The target is the transcriptional repressor NrdR from Bordetella petrii.

Target sequence: MKCPFCGNADTQVVDSRVSEEGDTIRRRRRCLSCDKRFTTYERIELAMPSVVKRNGSRSDYDTAKLRASLSLALRKRPVSTDQVDSVVARIEETLLASGQREVSTERIGELVMAELKKLDKVGYVRFASVYKNFEDIGEFVDAIREMQGPMLPGKLRK

Starting minibinder: GEAEEEAAEAIENLTAEEVEEGIEPVQFFAETFLGDDGPPSMNQLAQWLMVDILGERLTAELLARMAERLERRIEELQ

The two are predicted to dock like this:
């Protein structure tokens, strides 16, 4: 680390402390040439993958778009903002852990579908109604039939 | 049954304003996940509105029975 006062590269760390939240290291440094002290901070830098849409266009990952998608799928549903925040955090953790530079909207949609299936069935179906891009209502009906799981004979009046 | 009668009544009572309110959400999802920036298709809009109408009562059987009725109603309002 170059000294900010004289530019000499001979600097040493004399103290290191991790922040209360554990996400930043504060280092006190001393220049061996001019004897002046200075402080540096180190943070973990994580980069979300770029998003590739079905039409091939690319965009930066946007947490606000993901959160808005979930909120629209869950409109009028009894789901708290804390629950939505938890879903966003889990999806983002999965994307970061992949180590990929790019992610498809299909992959993000699969992650959203898996979370919504556990969280709220109506929200799950609402998201699927666009994400699956069904060609006709028959395909949508079939998809819902698959989501209903094992059926009791008396429930499905033929 | 009761679920069918409620769904049919809700479709009959659908307003042009309620149909219009479905356009922006569907466009947002299609642009976000499919890369489409045009107006929603009849399929997309009908599917979205059907979930709003049926809510917790949504089953494959009820959807299959109501879908044609909803599509006709949307066309009448546009």
């Amino acid at each position: 680390m170059k000294c900010p006062f004289c530019g000499n590269a001979d600097t040493q760390v004399v103290d290191s402390r991790v922040s209360e939240e554990g996400d930043t290291i504060r280092r006190r440094r001393r220049c061996l040439s001019c004897d002046k002290r200075f402080t540096t901070y180190e943070r973990i830098e994580l980069a979300m993958p770029s998003v590739v849409k079905r039409n091939g266009s690319r965009s930066d990952y946007d947490t606000a778009k993901l959160r808005a998608s979930l909120s629209l799928a869950l409109r009028k549903r009894p789901v708290s903002t804390d629950q939505v925040d938890s879903v966003v955090a889990r999806i983002e953790e999965t994307l970061l852990a992949s180590g990929q530079r790019e992610v498809s909207t299909e992959r993000i949609g699969e992650l959203v579908m898996a979370e919504l299936k556990k969280l709220d069935k109506v929200g799950y179906v609402r998201f699927a109604s666009v994400y699956k891009n069904f060609e006709d209502i028959g395909e949508f009906v079939d998809a819902i039939r698959e989501m209903q799981g094992p059926m009791l004979p008396g429930k499905l009046r033929k | 049954g009761e679920a069918e009668e409620e769904a049919a009544e809700a479709i009959e009572n659908l307003t042009a304003e309620e149909v219009e309110e479905g356009i922006e959400p569907v466009q947002f999802f299609a642009e976000t996940f499919l890369g489409d920036d045009g107006p929603p298709s009849m399929n997309q809009l009908a599917q979205w509105l059907m979930v709003d109408i049926l809510g917790e009562r949504l089953t494959a059987e009820l959807l299959a029975r109501m879908a044609e009725r909803l599509e006709r109603r949307i066309e009448e309002l546009q």

All structures and binding outcomes here are computed predictions, not measurements.

## Trial 1

The starting binder, our first reference, gets tyrosine in place of Asp52 and glutamine in place of Leu63. Asp52 forms salt bridges with target Arg75 and Arg126, while Leu63 rests on target Ile137, Phe140 and Val141. The predicted outcome for target engagement is a loss. Tyr52 trades both bridges for a hydrogen bond to target Lys76, and Gln63 meets target Phe140 and Ile144. A polar amide probably suits that greasy patch poorly, though either swap could be responsible.

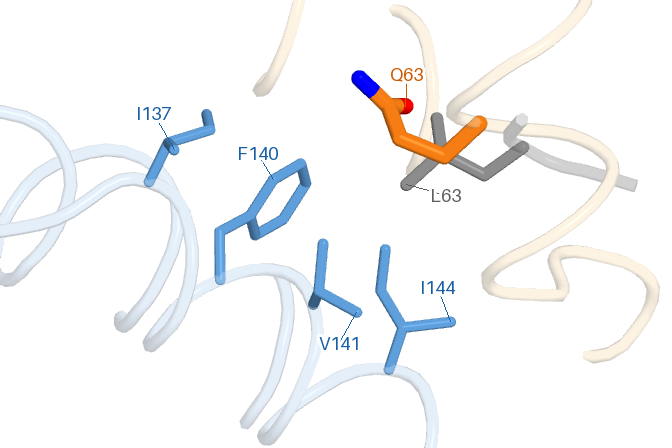
Glutamine in place of Leu63, with the old side chain gray, the new one orange, and target Ile137, Phe140, Val141 and Ile144 blue. Here and below, any dashes link polar atoms that lie close in one sampled model; only those that persist from model to model count as bonds in the text.

## Trial 2

Aspartate goes in place of Glu31, tryptophan of Thr32, methionine of Leu34 and serine of Leu58. On the target, Glu31 pairs with Lys53 and Lys65, Thr32 grazes Ser69, Leu34 contacts Arg54 and Asn133, and Leu58 covers Val125 and Ile144. Modelled against the target, this variant shows a large loss in affinity. No reliable pose emerges, so contacts cannot explain why.

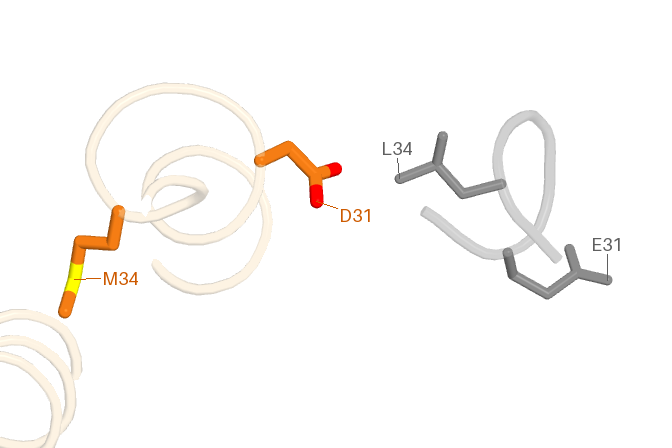
Methionine in place of Leu34 and aspartate in place of Glu31, with the old binder overlaid on the new pose.

## Trial 3

Isoleucine goes in place of Phe28, which lies against target Ala68, Ser69 and Leu72. The variant is predicted to bind about as well as the reference and is not kept. Of those partners, Ile28 retains only Leu72, suggesting that a smaller hydrophobic group suffices.

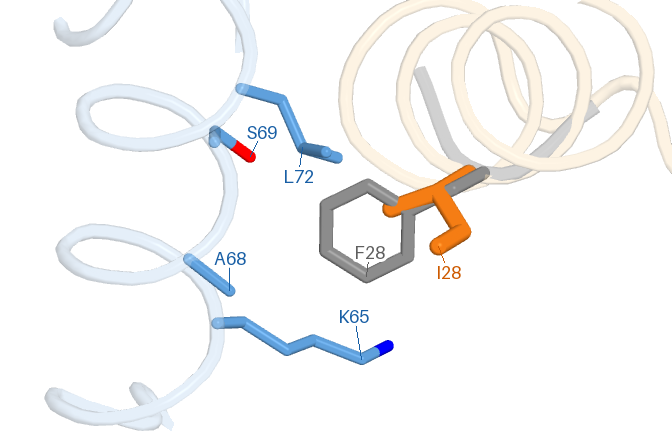
Isoleucine in place of Phe28, beside target Lys65, Ala68, Ser69 and Leu72.

## Trial 4

Tyrosine goes in place of both Glu31 and Gly55, glutamine of Thr32 and aspartate of Glu56. Glu31 bridges target Lys53 and Lys65, Glu56 bridges target Arg77, and the other two hardly make contact. Following these swaps, binding is expected to be slightly worse. Gln32 reaches target Lys65, and Tyr55 and Asp56 engage target Arg77, but perhaps not enough to repay the lost lysine bridges.

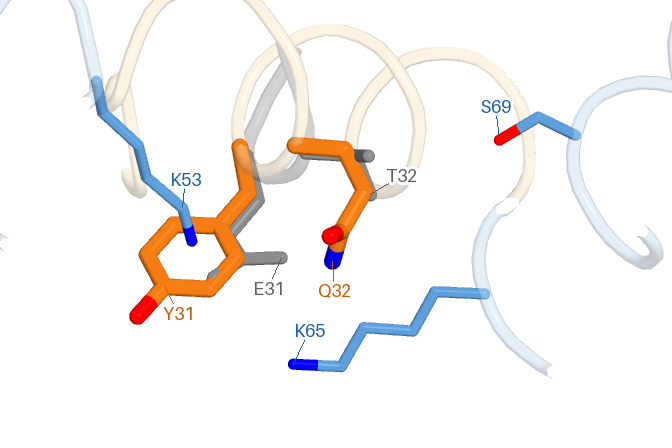
Glutamine in place of Thr32 and tyrosine in place of Glu31, near target Lys53, Lys65 and Ser69.

## Trial 5

Aspartate goes in place of Pro25, which skims target Arg75, and asparagine in place of Asp52, which bridges target Arg75 and Arg126. Predicted affinity after these swaps improves, making this the reference. Binder Asp25 and Glu21 now pair with Arg75, while Asn52 hydrogen-bonds to Arg126. Giving each arginine its own partners plausibly helps.

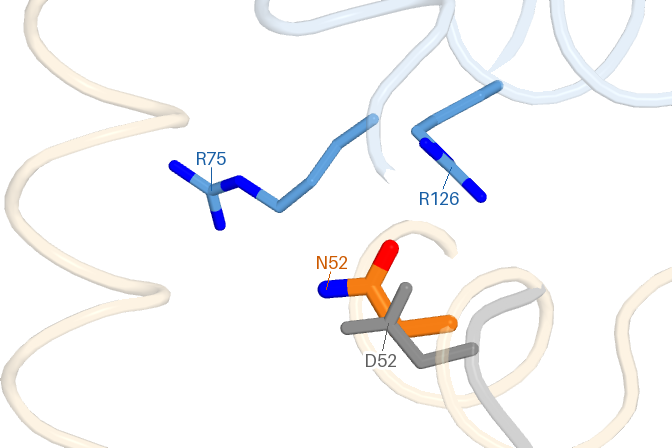
Asparagine in place of Asp52, with target Arg75 and Arg126.

## Trial 6

Methionine goes in place of Val26 and tyrosine in place of Trp48. Both old residues touch target Val130, and Trp48 also meets target Arg126. In terms of predicted binding, this is neither a gain nor a loss, and the reference stays. The new side chains keep those partners, so both sites seem to tolerate some change in size.

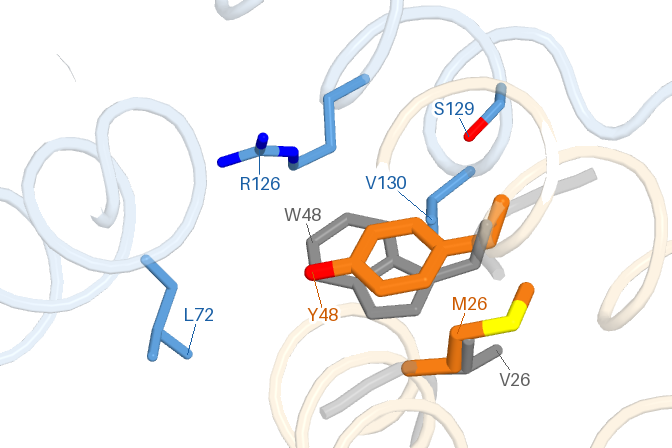
Tyrosine in place of Trp48 and methionine in place of Val26, near target Arg126 and Val130.

## Trial 7

Tryptophan goes in place of Glu31, aspartate of Trp48, glutamine of Leu58 and phenylalanine of Glu71. On the target, Glu31 bridges Lys53 and Lys65, Trp48 covers Arg126 and Val130, and Leu58 touches Ile144; Glu71 has no steady partner. The computed outcome is a large loss, with no dependable pose. Removing charge pairs and hydrophobic packing together may be too much.

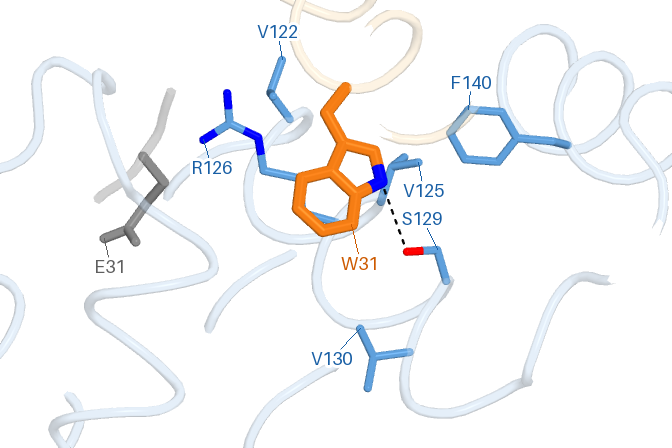
Tryptophan in place of Glu31, with the old binder overlaid on the new pose near target Arg126, Val130 and Phe140.

## Trial 8

Threonine goes in place of Leu34, which contacts target Arg54 and Asn133, and leucine in place of Gln47, which contacts target Phe140. Modelled against the target, the variant loses affinity. Leu47 keeps Phe140, while Thr34 makes backbone hydrogen bonds with target Arg54 and Asn55 but leaves Asn133. Binder Asn43 also loosens its hold on the loop around target Asp136, which may contribute.

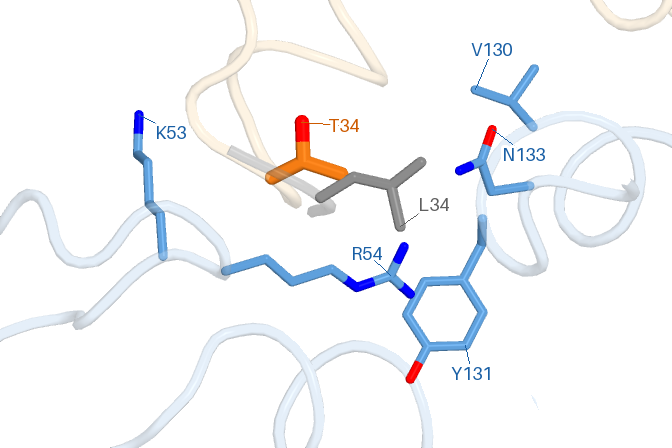
Threonine in place of Leu34, near target Arg54, Tyr131 and Asn133.

## Trial 9

Proline goes in place of Asp25, phenylalanine of Leu34, serine of Thr59 and valine of Ala64. On the target, Asp25 bridges Arg75, Leu34 meets Arg54 and Asn133, Thr59 brushes Gln148, and Ala64 touches Val141. This variant is expected to bind less avidly than the reference. Phe34 and Val64 keep their partners and Ser59 settles against Gln148, but Arg75 loses its bridges to binder Asp25 and Glu21, a likely cost.

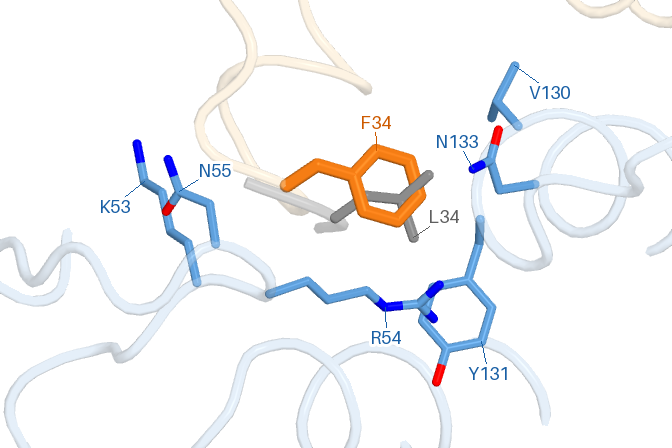
Phenylalanine in place of Leu34, near target Arg54, Asn55 and Asn133.

## Trial 10

Aspartate goes in place of both Glu21 and Val51, tryptophan of Thr32 and arginine of Asn43. On the target, Glu21 bridges Arg75, Thr32 grazes Lys65, Asn43 hydrogen-bonds to the Phe134 and Ile137 backbone, and Val51 sits against Val125, Arg126 and Phe140. Following these swaps, binding is predicted to be far worse. There is no trustworthy pose, but a charge at the largely hydrophobic Val51 site is one suspect.

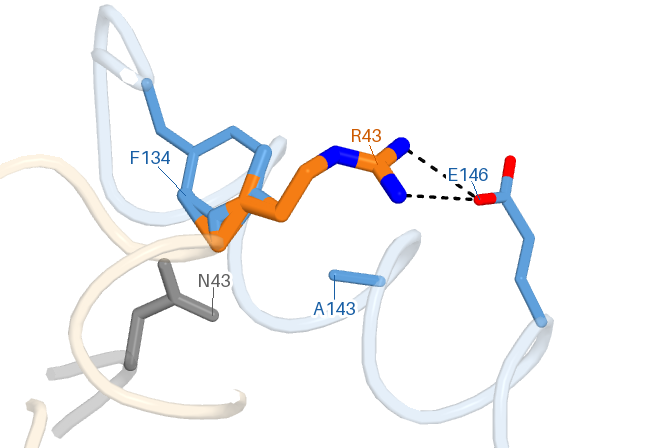
Arginine in place of Asn43, with the old binder overlaid on the new pose near target Phe134, Ala143 and Glu146.

## Trial 11

Valine goes in place of Phe33 and aspartate in place of Arg57. Phe33 nestles among target Ser69, Ile108, Gly109, Phe127 and Tyr131, whereas Arg57 makes no lasting contact. Predicted affinity after these swaps is sharply reduced. Val33 reaches only Phe127, and binder Phe28 loses packing too. Since Asp57 also lacks a partner, an underfilled pocket is the likelier cause.

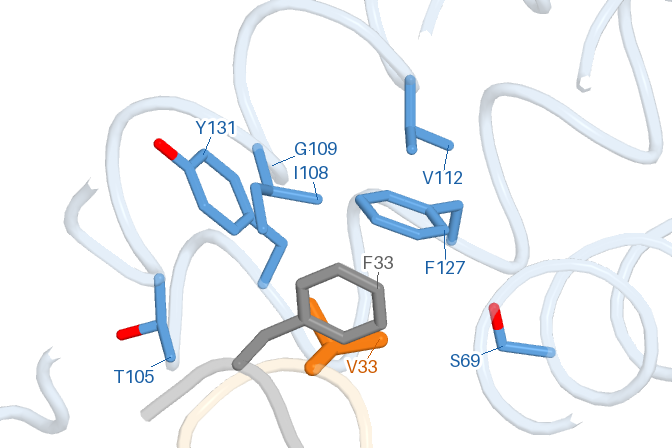
Valine in place of Phe33, among target Ser69, Ile108, Phe127 and Tyr131.

## Trial 12

Asparagine goes in place of Gln47, which leans on target Phe140. In terms of predicted binding, this is a slight improvement, and it becomes the reference. Asn47 keeps that contact, while binder Asn43 moves its hydrogen bonding to the target's Glu135 backbone. Neither clearly explains the gain.

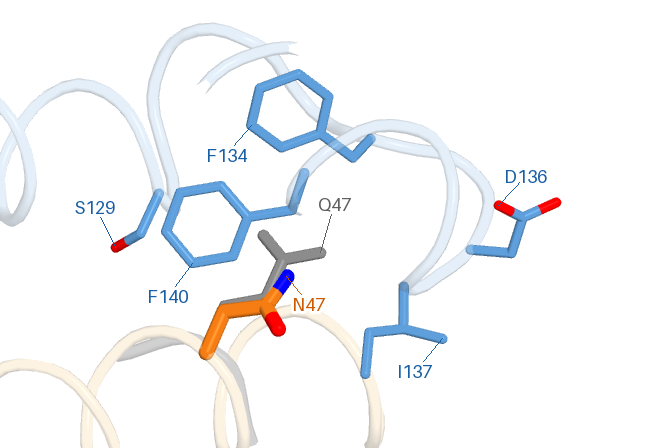
Asparagine in place of Gln47, near target Phe134, Ile137 and Phe140.

## Trial 13

Methionine goes in place of Val26, asparagine of Phe28, alanine of Leu34 and leucine of Gly55. On the target, Val26 touches Val130, Phe28 covers Ala68, Ser69 and Leu72, Leu34 meets Arg54 and Asn133, and Gly55 skims Val122. The predicted outcome for engagement is a large loss. The pose shifts: Leu55 reaches target Val122 and Val125 and Ala34 meets target Tyr131, but Met26 and Asn28 scarcely touch. Lost hydrophobic packing along their helix probably matters.

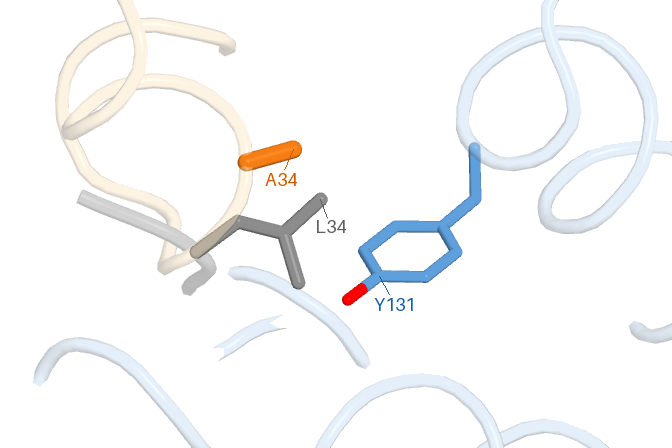
Alanine in place of Leu34, with the old binder overlaid on the new pose beside target Tyr131.

## Trial 14

Aspartate goes in place of both Gly35 and Glu56, glutamine of Asn47 and tyrosine of Trp48. On the target, Gly35 hydrogen-bonds to Asn55, Asn47 touches Phe140, Trp48 covers Arg126 and Val130, and Glu56 engages Arg77 and Val122. Modelled against the target, the variant gains affinity and becomes the reference.

Asp35 hydrogen-bonds to target Thr105 and the Arg54 backbone, and Gln47 spreads across target Phe134, Ile137 and Phe140. Tyr48 and Asp56 keep their arginine partners. The added contacts may explain the gain, though no swap can be credited alone.

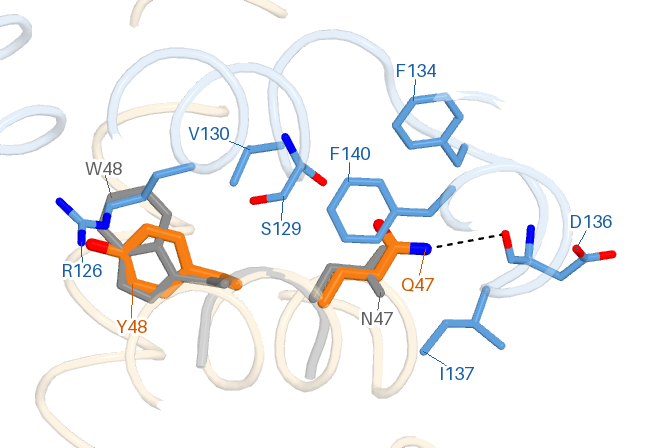
Glutamine in place of Asn47 and tyrosine in place of Trp48, near target Arg126, Phe134, Ile137 and Phe140.

## Trial 15

Isoleucine goes in place of Gly55, a loop residue just within reach of target Val122. The variant is expected to bind less avidly than the reference. Ile55 presses against Val122, but the pose shifts, and binder Asn43 and Val51 lose contacts. The loop may need glycine's small size or flexibility.

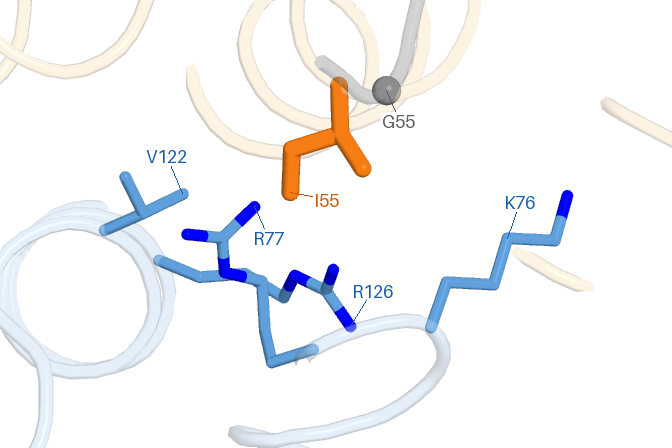
Isoleucine in place of Gly55, near target Lys76, Arg77, Val122 and Arg126.

## What the predictions favor

The best design comes from trial 14 and is predicted to bind far better than the start. It carries Asp25, Asp35, Tyr48, Asn52 and Asp56.

Final sequence: GEAEEEAAEAIENLTAEEVEEGIEDVQFFAETFLDDDGPPSMNQLAQYLMVNILGDRLTAELLARMAERLERRIEELQ

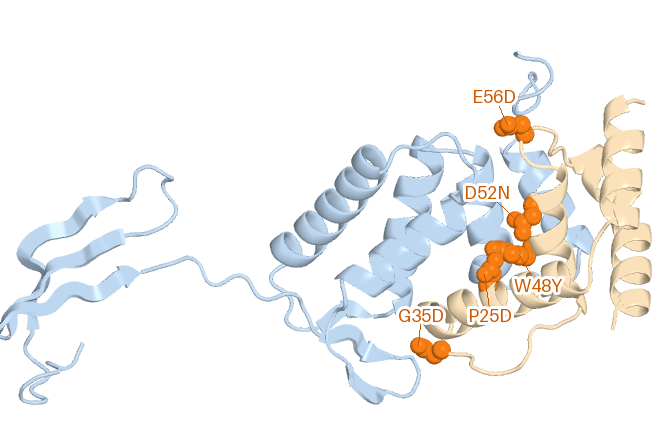
The final complex, with the target pale blue, the binder pale orange and side chains that differ from the start as orange spheres.

The predictions favor a hydrophobic center. Binder Phe33 fills the pocket by target Phe127 and Tyr131, Phe29 and a hydrophobic residue at 28 cover target Leu72, and Val51, Leu58 and Leu63 line the patch formed by target Val125, Phe140 and Ile144. Binder position 48 accepts tryptophan or tyrosine.

Around that center, they favor acids at binder positions 25 and 56, facing target Arg75 and Arg77, and hydrogen-bonding side chains at binder positions 35, 43, 47 and 52.

They disfavor shrinking binder Phe33, making the hydrophobic positions polar, or adding bulk at Gly55. Every variant replacing binder Glu31 or Leu34 also fares worse, though always alongside other swaps, so keeping both is the cautious choice.